# Mutating a minibinder against a HEAT repeat-containing protein

The target is a HEAT repeat-containing protein from Micromonosporaceae, possibly a single domain of it.

Target sequence: MLSDSQYTVVWDFLLGTRSEADTVAVLGADPRSDAEFLPGFLADTMHRRDADGVEAGLGLMARFDQLGPERVPVLCELLVAEWHHRHEDVARLLQQLADPAAVPALHRAAELDLPYLAYDGNRALSRKCMWALSDIRTGDAIAALESLARSPDLVVRDLAAYHLAKIRNGEPPSPASRRHRDR

Starting binder sequence: MDEETLRKFRIQLSALNKELDEALNNPKSTDAKITKIMYRIVRLYDDMPADLEEVKKAKKRIKKLLQ

This is the structural model for those sequences.
Amino acid sequence: MLSDSQYTVVWDFLLGTRSEADTVAVLGADPRSDAEFLPGFLADTMHRRDADGVEAGLGLMARFDQLGPERVPVLCELLVAEWHHRHEDVARLLQQLADPAAVPALHRAAELDLPYLAYDGNRALSRKCMWALSDIRTGDAIAALESLARSPDLVVRDLAAYHLAKIRNGEPPSPASRRHRDR
Amino acid sequence: MDEETLRKFRIQLSALNKELDEALNNPKSTDAKITKIMYRIVRLYDDMPADLEEVKKAKKRIKKLLQ
């Protein structure tokens, strides 16, 4: 649980106006070396349904280079949680990780109806989820795309069909996803 | 850039600019609230072409507020 003064420091850091060293001092932990900090922070964020905690936690994860396979479970929970506004960011992170464990969450999120994304019928999120499924490209991911290709929404159908054709034609996954998989 | 991406950006930027204006004019606003809104604006325009007029204006405003 961050205080208002700690949140101010985190936002300043993410803006680029405060040093990493000052931020670590204020947090009382260095996310690079304290393996419990980000999991503990995100678990508390999830428990309290704290939308600011989601945004701060994702920002800290990126800035401290802490995106990895161990994040997949919490990212999948966030992807389908309706109380925050960072779903498209979460979908992009799951695309980068390309972990097959994310397939059920990505499939569900492609069909969510989130009020804050209603301006385009939640299609921006659907698009990002399908890009992630296309990059995962396992049998389950292909089956999820095949299900989406039968959607009553024509735009969702066309995009799912595009990804299925891309996979069938042997086109490679996106560059960001390939870099994470090529360890 | 497609029209839907630009429309999304303009809607979101307009809402965040309004939120920032309201927060700056409210004496009860905390520093955390104001810096959070600034961060959201920066996140929004960092994904957009730098030559868009709305991006240039937002960058100039954020730079001035951070002085």

All structures and changes in binding described here are predictions rather than measurements.

## 1. p.Val42Lys

Val42, in the binder's second helix, rests against target Leu15. With lysine in its place, the mutant ranks level with the starting design, which remains the running best.

Lys42 still touches Leu15, and binder Thr35 gains a contact with target Asp12. The hydrocarbon stem of lysine can probably stand in for valine against this nonpolar neighbor.

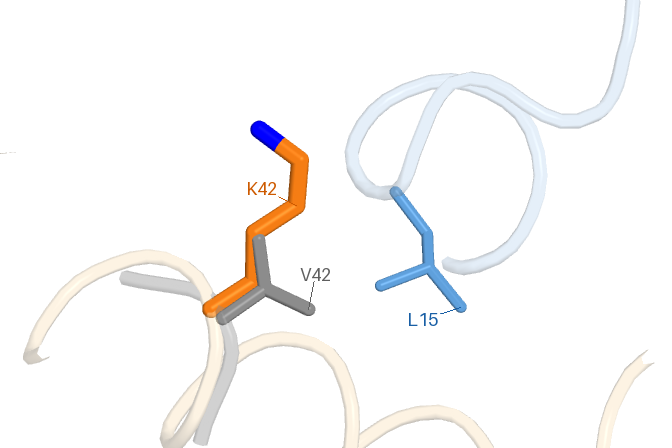
The p.Val42Lys site, with the old side chain in gray, the new one in orange and target Leu15 in blue. Throughout, dashed lines are the polar contacts of just the one model drawn; the text follows the consensus of the predictions, so the two can differ.

## 2. p.Arg40His

On the same helix, binder Arg40 forms salt bridges with target Asp52 and Glu55 and lies against the latter. Histidine here is expected to reduce affinity, so it is dropped.

His40 touches Glu55 and hydrogen bonds to it, but the original salt bridges are gone. Binder Arg43 now pairs with Glu55, and the backbone of binder Ala32 bonds to target Trp11. These mixed changes offer no clear explanation, though the rigid ring may fit awkwardly.

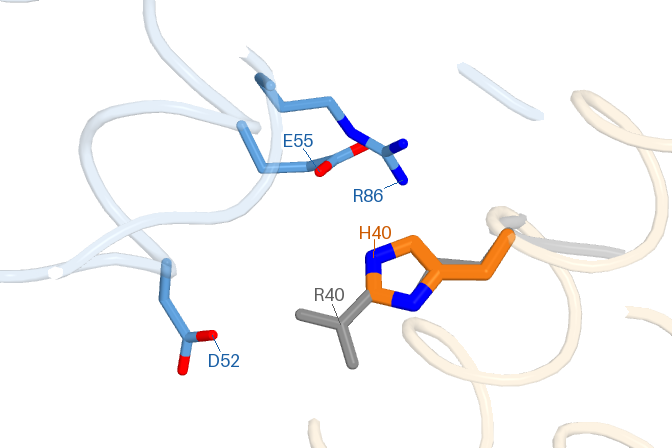
Binder mutation p.Arg40His beside target Asp52, Glu55 and Arg86.

## 3. p.Tyr39Asn

Binder Tyr39, also in helix 2, nestles among target Trp11, Leu14, Leu15 and Glu55. The asparagine mutant ranks far lower than the running best and is discarded.

No reliable binding arrangement emerges for it. A small polar amide is probably a poor replacement for a broad ring on this mostly hydrophobic patch.

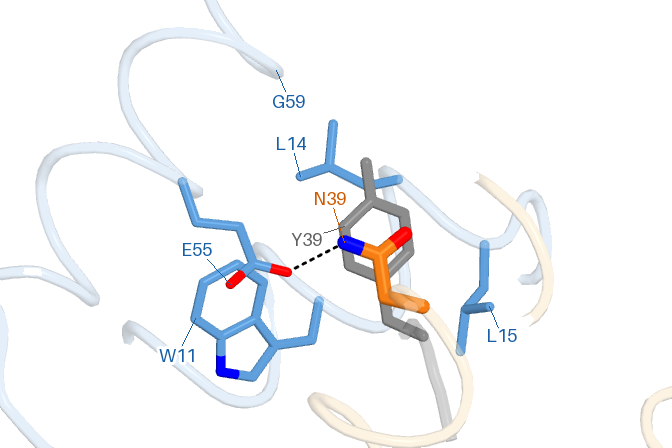
The p.Tyr39Asn site among target Trp11, Leu14, Leu15, Glu55 and Gly59.

## 4. p.Lys8Tyr

In helix 1, binder Lys8 makes a salt bridge with target Glu88, leans on target Tyr119 and sits near the like charge of target Lys128. Tyrosine leaves predicted affinity essentially unchanged, and lysine stays.

Tyr8 keeps only the Tyr119 contact. Removing the charge removes both an attraction and a repulsion, which may roughly cancel in this design.

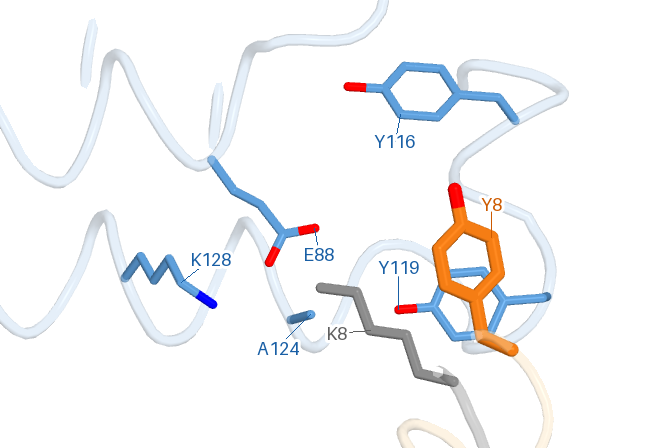
Binder mutation p.Lys8Tyr with target Glu88, Tyr116, Tyr119, Ala124 and Lys128.

## 5. p.Tyr39Phe

This mutation removes the hydroxyl from binder Tyr39, the residue lying against target Trp11, Leu14, Leu15 and Glu55. The mutant ranks lower and is not kept.

Phe39 touches the same residues, while binder Ile11 and Thr35 pick up contacts with target Tyr119 and Asp12, respectively. The contacts do not explain the decline. The hydroxyl may suit the polar edge of the patch, although no hydrogen bond from it is evident.

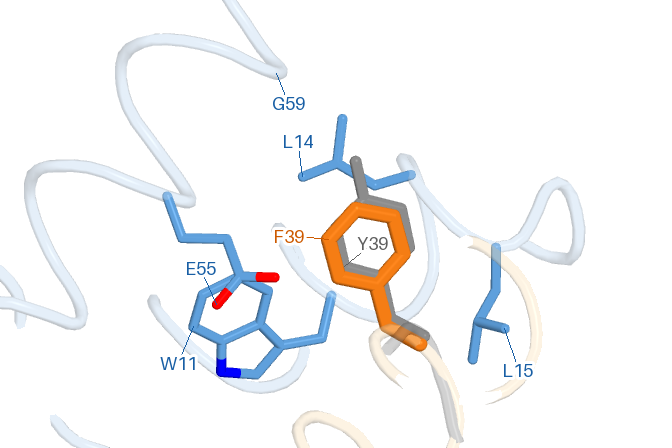
A view of p.Tyr39Phe with target Trp11, Leu14, Leu15, Glu55 and Gly59.

## 6. p.Arg7Lys

Binder Arg7, in helix 1, hydrogen bonds to the backbone of target Tyr119. Exchanging it for lysine makes no appreciable difference to the ranking, so the running best stands.

Lys7 has no persistent partner on the target. The lost bond therefore seems to contribute little, as is common where water can take over a hydrogen bond.

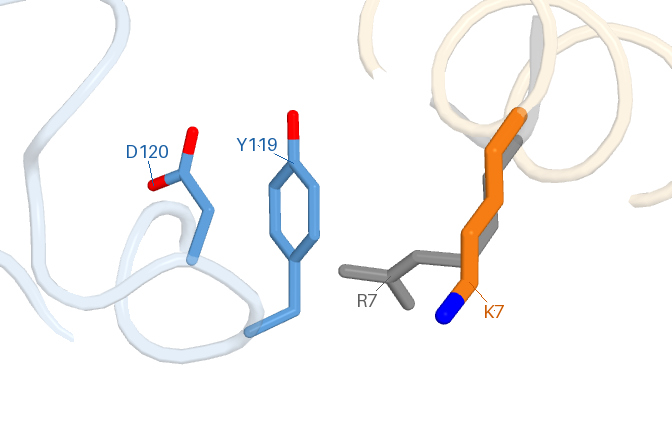
The p.Arg7Lys site near target Tyr119 and Asp120.

## 7. p.Tyr39Trp

A larger aromatic group replaces binder Tyr39 where it meets target Trp11, Leu14, Leu15 and Glu55. The change is expected to reduce affinity and is set aside.

Trp39 retains the hydrophobic partners but loses Glu55. Its fused rings may cover the nonpolar surface without matching the way tyrosine extends toward the acidic edge.

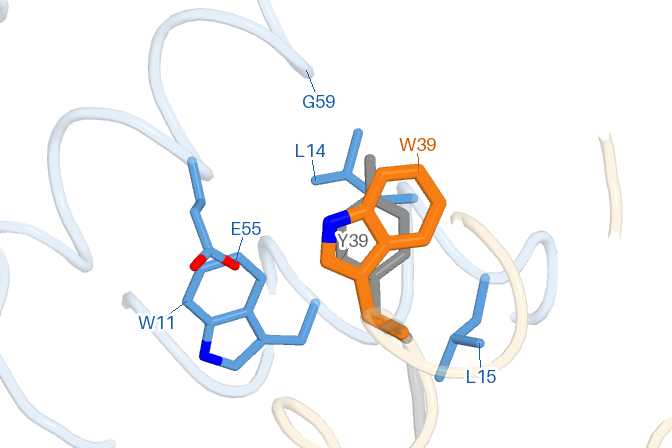
Binder mutation p.Tyr39Trp amid target Trp11, Leu14, Leu15, Glu55 and Gly59.

## 8. p.Tyr39Leu

Leucine, hydrophobic but not aromatic, takes the place of binder Tyr39 against target Trp11, Leu14, Leu15 and Glu55. This mutant ranks far lower, and tyrosine stays.

Leu39 reaches the same residues except Glu55, and binder Thr35 meets target Asp12. Tryptophan has the same partners as leucine at a smaller cost, which suggests that the patch rewards a broad, flat ring beyond simple hydrophobicity.

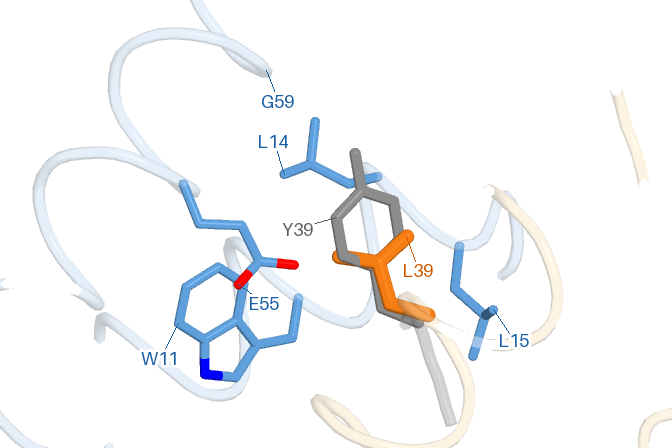
The p.Tyr39Leu site with target Trp11, Leu14, Leu15, Glu55 and Gly59.

## 9. p.Tyr39Val

Here short, branched valine replaces the binder tyrosine that spans target Trp11, Leu14, Leu15 and Glu55. It is expected to reduce affinity sharply and is rejected.

The binder can no longer be placed on the target with confidence. Valine is probably too short to fill the space, and branching next to the backbone also tends to disfavor a helix.

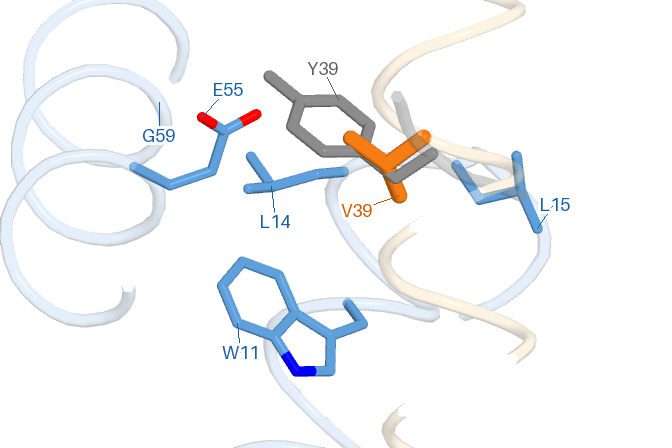
A view of p.Tyr39Val beside target Trp11, Leu14, Leu15, Glu55 and Gly59.

## 10. p.Arg40Gln

Neutral glutamine replaces binder Arg40, the salt-bridge partner of target Asp52 and Glu55. The mutant ranks higher than the starting design and becomes the running best.

Gln40 hydrogen bonds to Glu55. Elsewhere, binder Ile11 settles against target Tyr119, and the backbone of binder Ala32 bonds to target Trp11. Histidine also trades the salt bridges for a hydrogen bond yet ranks lower, so that trade alone cannot explain the gain. A slim, flexible amide may let the helix seat more comfortably.

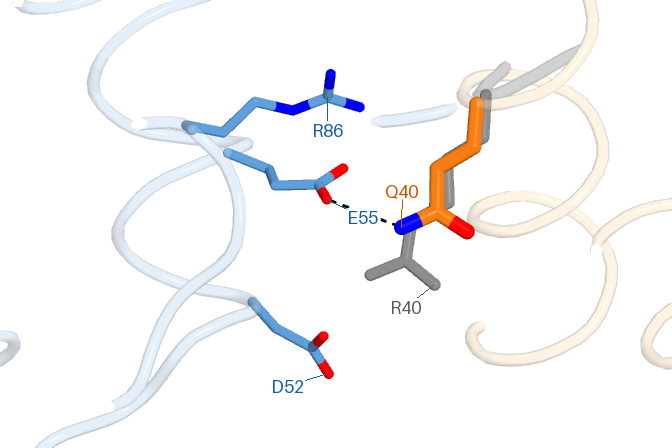
Binder mutation p.Arg40Gln with target Asp52, Glu55 and Arg86.

## 11. p.Arg61Phe

Binder Arg61, in helix 3, has no lasting contact with the target. With phenylalanine there, the mutant ranks far lower than the new running best and is dropped.

Phe61 only grazes target Asp89, and the binder shifts position. Binder Ala32 loses target Asp4, binder Gln40 loses its bond to target Glu55, and binder Leu66 leaves target Thr17. The shift probably accounts for the cost, showing how a residue outside the interface can still influence it.

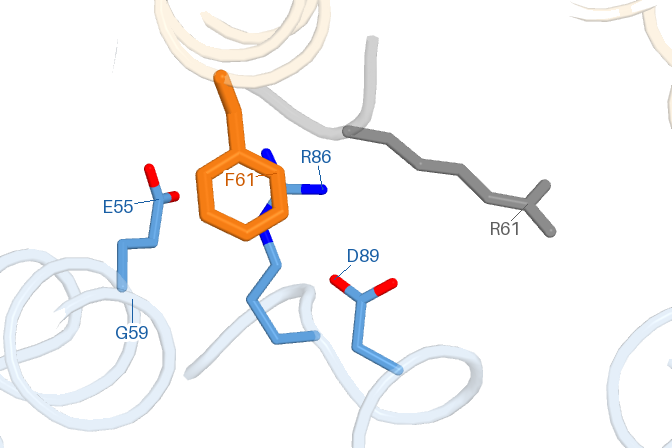
The p.Arg61Phe site, with the old binder overlaid on the new pose, near target Glu55, Gly59, Arg86 and Asp89.

## 12. p.Ala32Leu

Early in helix 2, binder Ala32 sits against target Asp4, and its backbone hydrogen bonds to target Thr8 and Trp11. Leucine is expected to reduce affinity greatly, so alanine stays.

Leu32 touches target Asp4 and Tyr7, but the backbone bonds disappear, as does the bond from binder Gln40 to target Glu55. A new salt bridge between binder Asp47 and target Arg92 does not compensate. The extra bulk likely pries this end of the helix away.

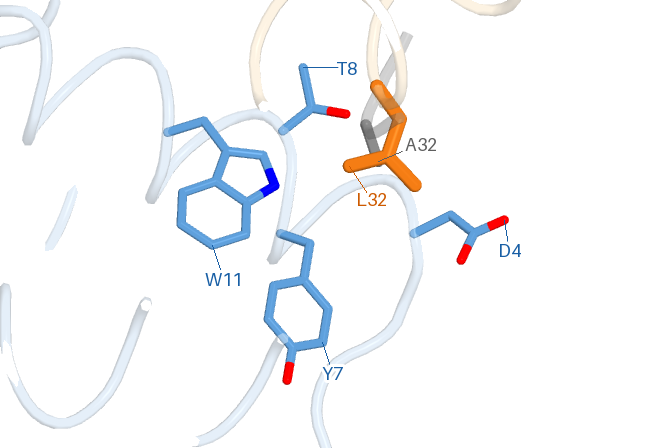
Binder mutation p.Ala32Leu among target Asp4, Tyr7, Thr8 and Trp11.

## 13. p.Lys8Tyr

This mutation returns, now in a binder carrying Gln40. Binder Lys8 still pairs with target Glu88, touches target Tyr119 and lies near target Lys128. The mutant ranks lower and is not adopted.

As before, Tyr8 keeps only Tyr119, so local contacts do not explain the different result. The salt bridge may matter more in this background, and a mutation that is neutral in one design need not be neutral in the next.

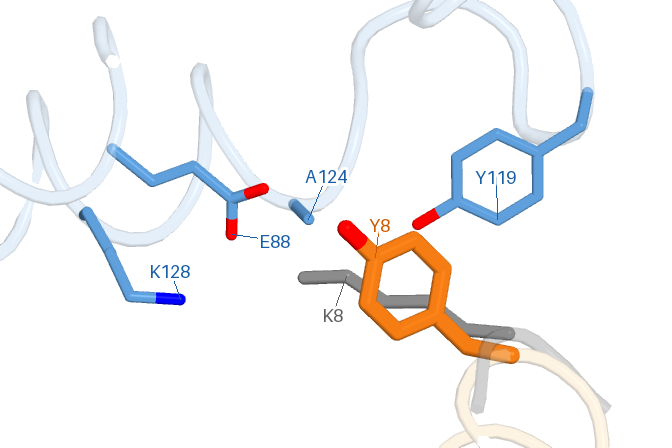
The p.Lys8Tyr site with target Glu88, Tyr119, Ala124 and Lys128.

## 14. p.Ala58Ile

Binder Ala58 lies in helix 3 without a regular partner on the target. The isoleucine mutant ranks about even with the running best, which is retained.

Ile58 does not engage the target either, so its added hydrophobic surface presumably does nothing for the interface.

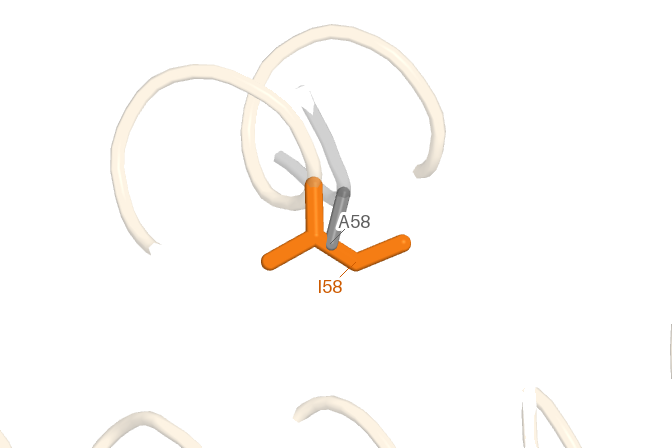
The p.Ala58Ile site, with no target residue close enough to draw.

## 15. p.Lys64Arg

Further along helix 3, binder Lys64 also makes no sustained target contact. Arginine is expected to leave affinity much as it is, and is not carried forward.

Arg64 finds no partner on the target. Preserving the charge at a position away from the interface probably disturbs very little.

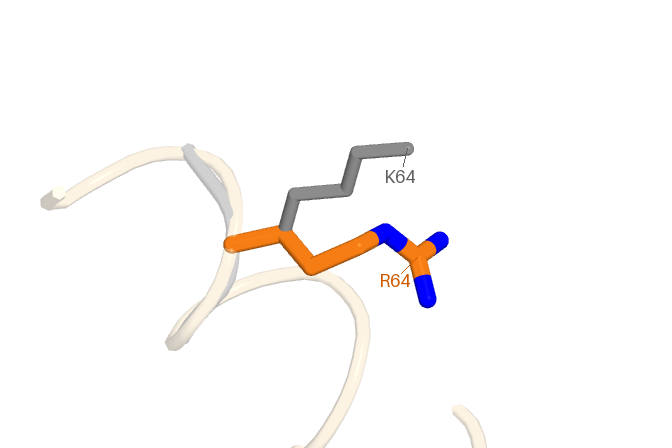
Binder mutation p.Lys64Arg, with no target residue within drawing distance.

## 16. p.Ala32Gly

Glycine removes the methyl group of binder Ala32, which touches target Asp4 and bonds through its backbone to target Thr8 and Trp11. The result ranks lower and is set aside.

Gly32 merely brushes Thr8 and Trp11, although binder Thr35 gains a contact with target Asp12. Glycine probably gives up packing and loosens the helix. Together with the leucine mutant, this suggests a site sized for alanine.

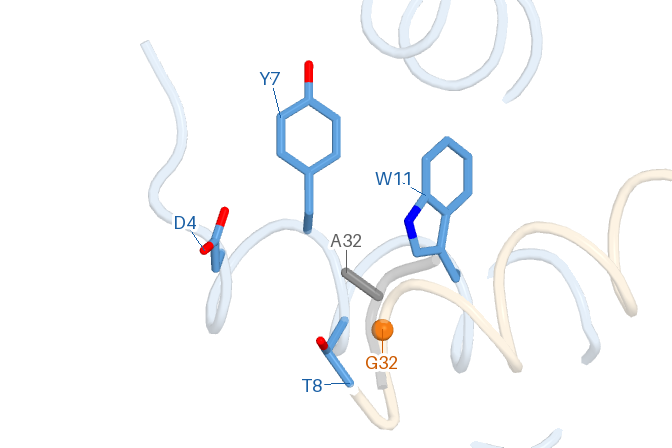
A view of p.Ala32Gly with target Asp4, Tyr7, Thr8 and Trp11.

## 17. p.Lys36Met

Binder Lys36, in helix 2, lies along target Trp11 and Asp52 and forms a salt bridge with the aspartate. Methionine, similar in shape but uncharged, is expected to reduce affinity substantially, so lysine remains.

Met36 touches both residues but cannot form the salt bridge. Because the packing partners are unchanged, the missing positive charge is the likely cause.

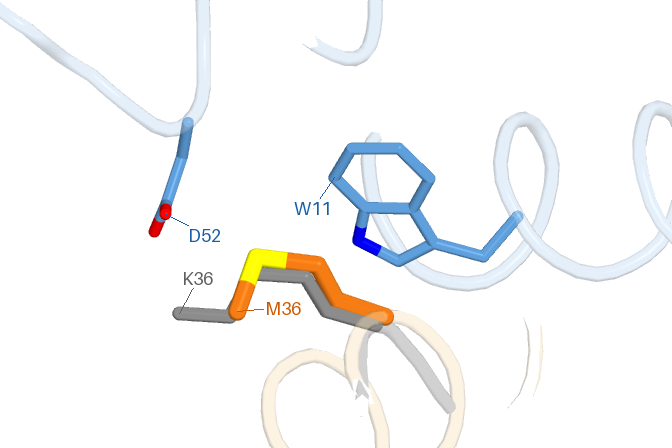
Binder mutation p.Lys36Met beside target Trp11 and Asp52.

## 18. p.Thr35Arg

Binder Thr35, in helix 2, rests on target Trp11 in the running best. Arginine here is expected to enhance affinity, and this mutant becomes the running best.

Arg35 keeps Trp11, reaches target Leu15 and forms a salt bridge with target Asp12. Binder Arg43 also no longer sits close to the like-charged target Arg86. Arginine seems to suit this mixed surface, laying its stem across nonpolar residues and delivering its charge to an acid beside them.

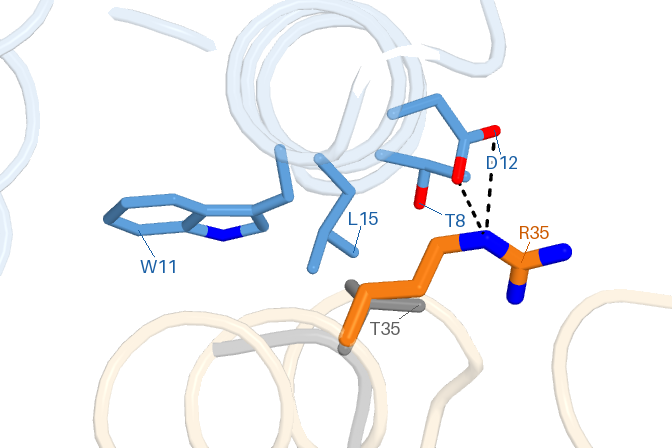
The p.Thr35Arg site with target Thr8, Trp11, Asp12 and Leu15.

## The final design and what the target wants

The best design overall carries p.Thr35Arg and p.Arg40Gln. It ranks far higher than the start, and its interface is predicted with confidence.

Final binder sequence: MDEETLRKFRIQLSALNKELDEALNNPKSTDAKIRKIMYQIVRLYDDMPADLEEVKKAKKRIKKLLQ

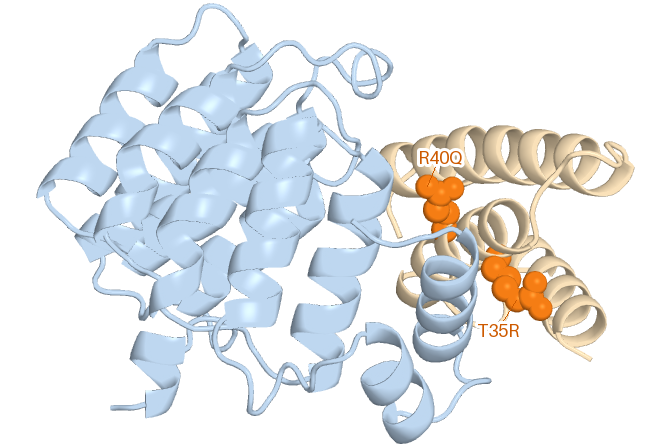
The whole final complex, with the target in pale blue, the binder in pale orange and the side chains from p.Thr35Arg and p.Arg40Gln as orange spheres.

The predictions favor a binder whose second helix covers the hydrophobic patch of target Trp11, Leu14 and Leu15. Binder position 39 does best with tyrosine: the other aromatics tried rank lower, and the nonaromatic replacements far lower. Binder Met38, Val42 and Leu66 add packing around target Leu15, and position 42 also accepts lysine.

Around that patch, the predictions favor positive side chains that reach particular acids. Binder Arg35, Lys36, Arg43 and Lys8 pair with target Asp12, Asp52, Asp89 and Glu88, respectively, with the clearest support at positions 35 and 36. A salt bridge is not always preferable, however. Binder position 40 favors glutamine over arginine or histidine, even though Gln40 is not among the final design's main contacts.

Binder position 32 favors alanine, small enough to let the backbone approach target Thr8 and Trp11. The changes tried at binder positions 7, 58 and 64 offer no predicted gain. Those to avoid are bulk or glycine at 32, loss of the charge at 36, replacement of the tyrosine at 39, tyrosine at 8 alongside Gln40, and phenylalanine at 61, which shifts the modelled binder on its target.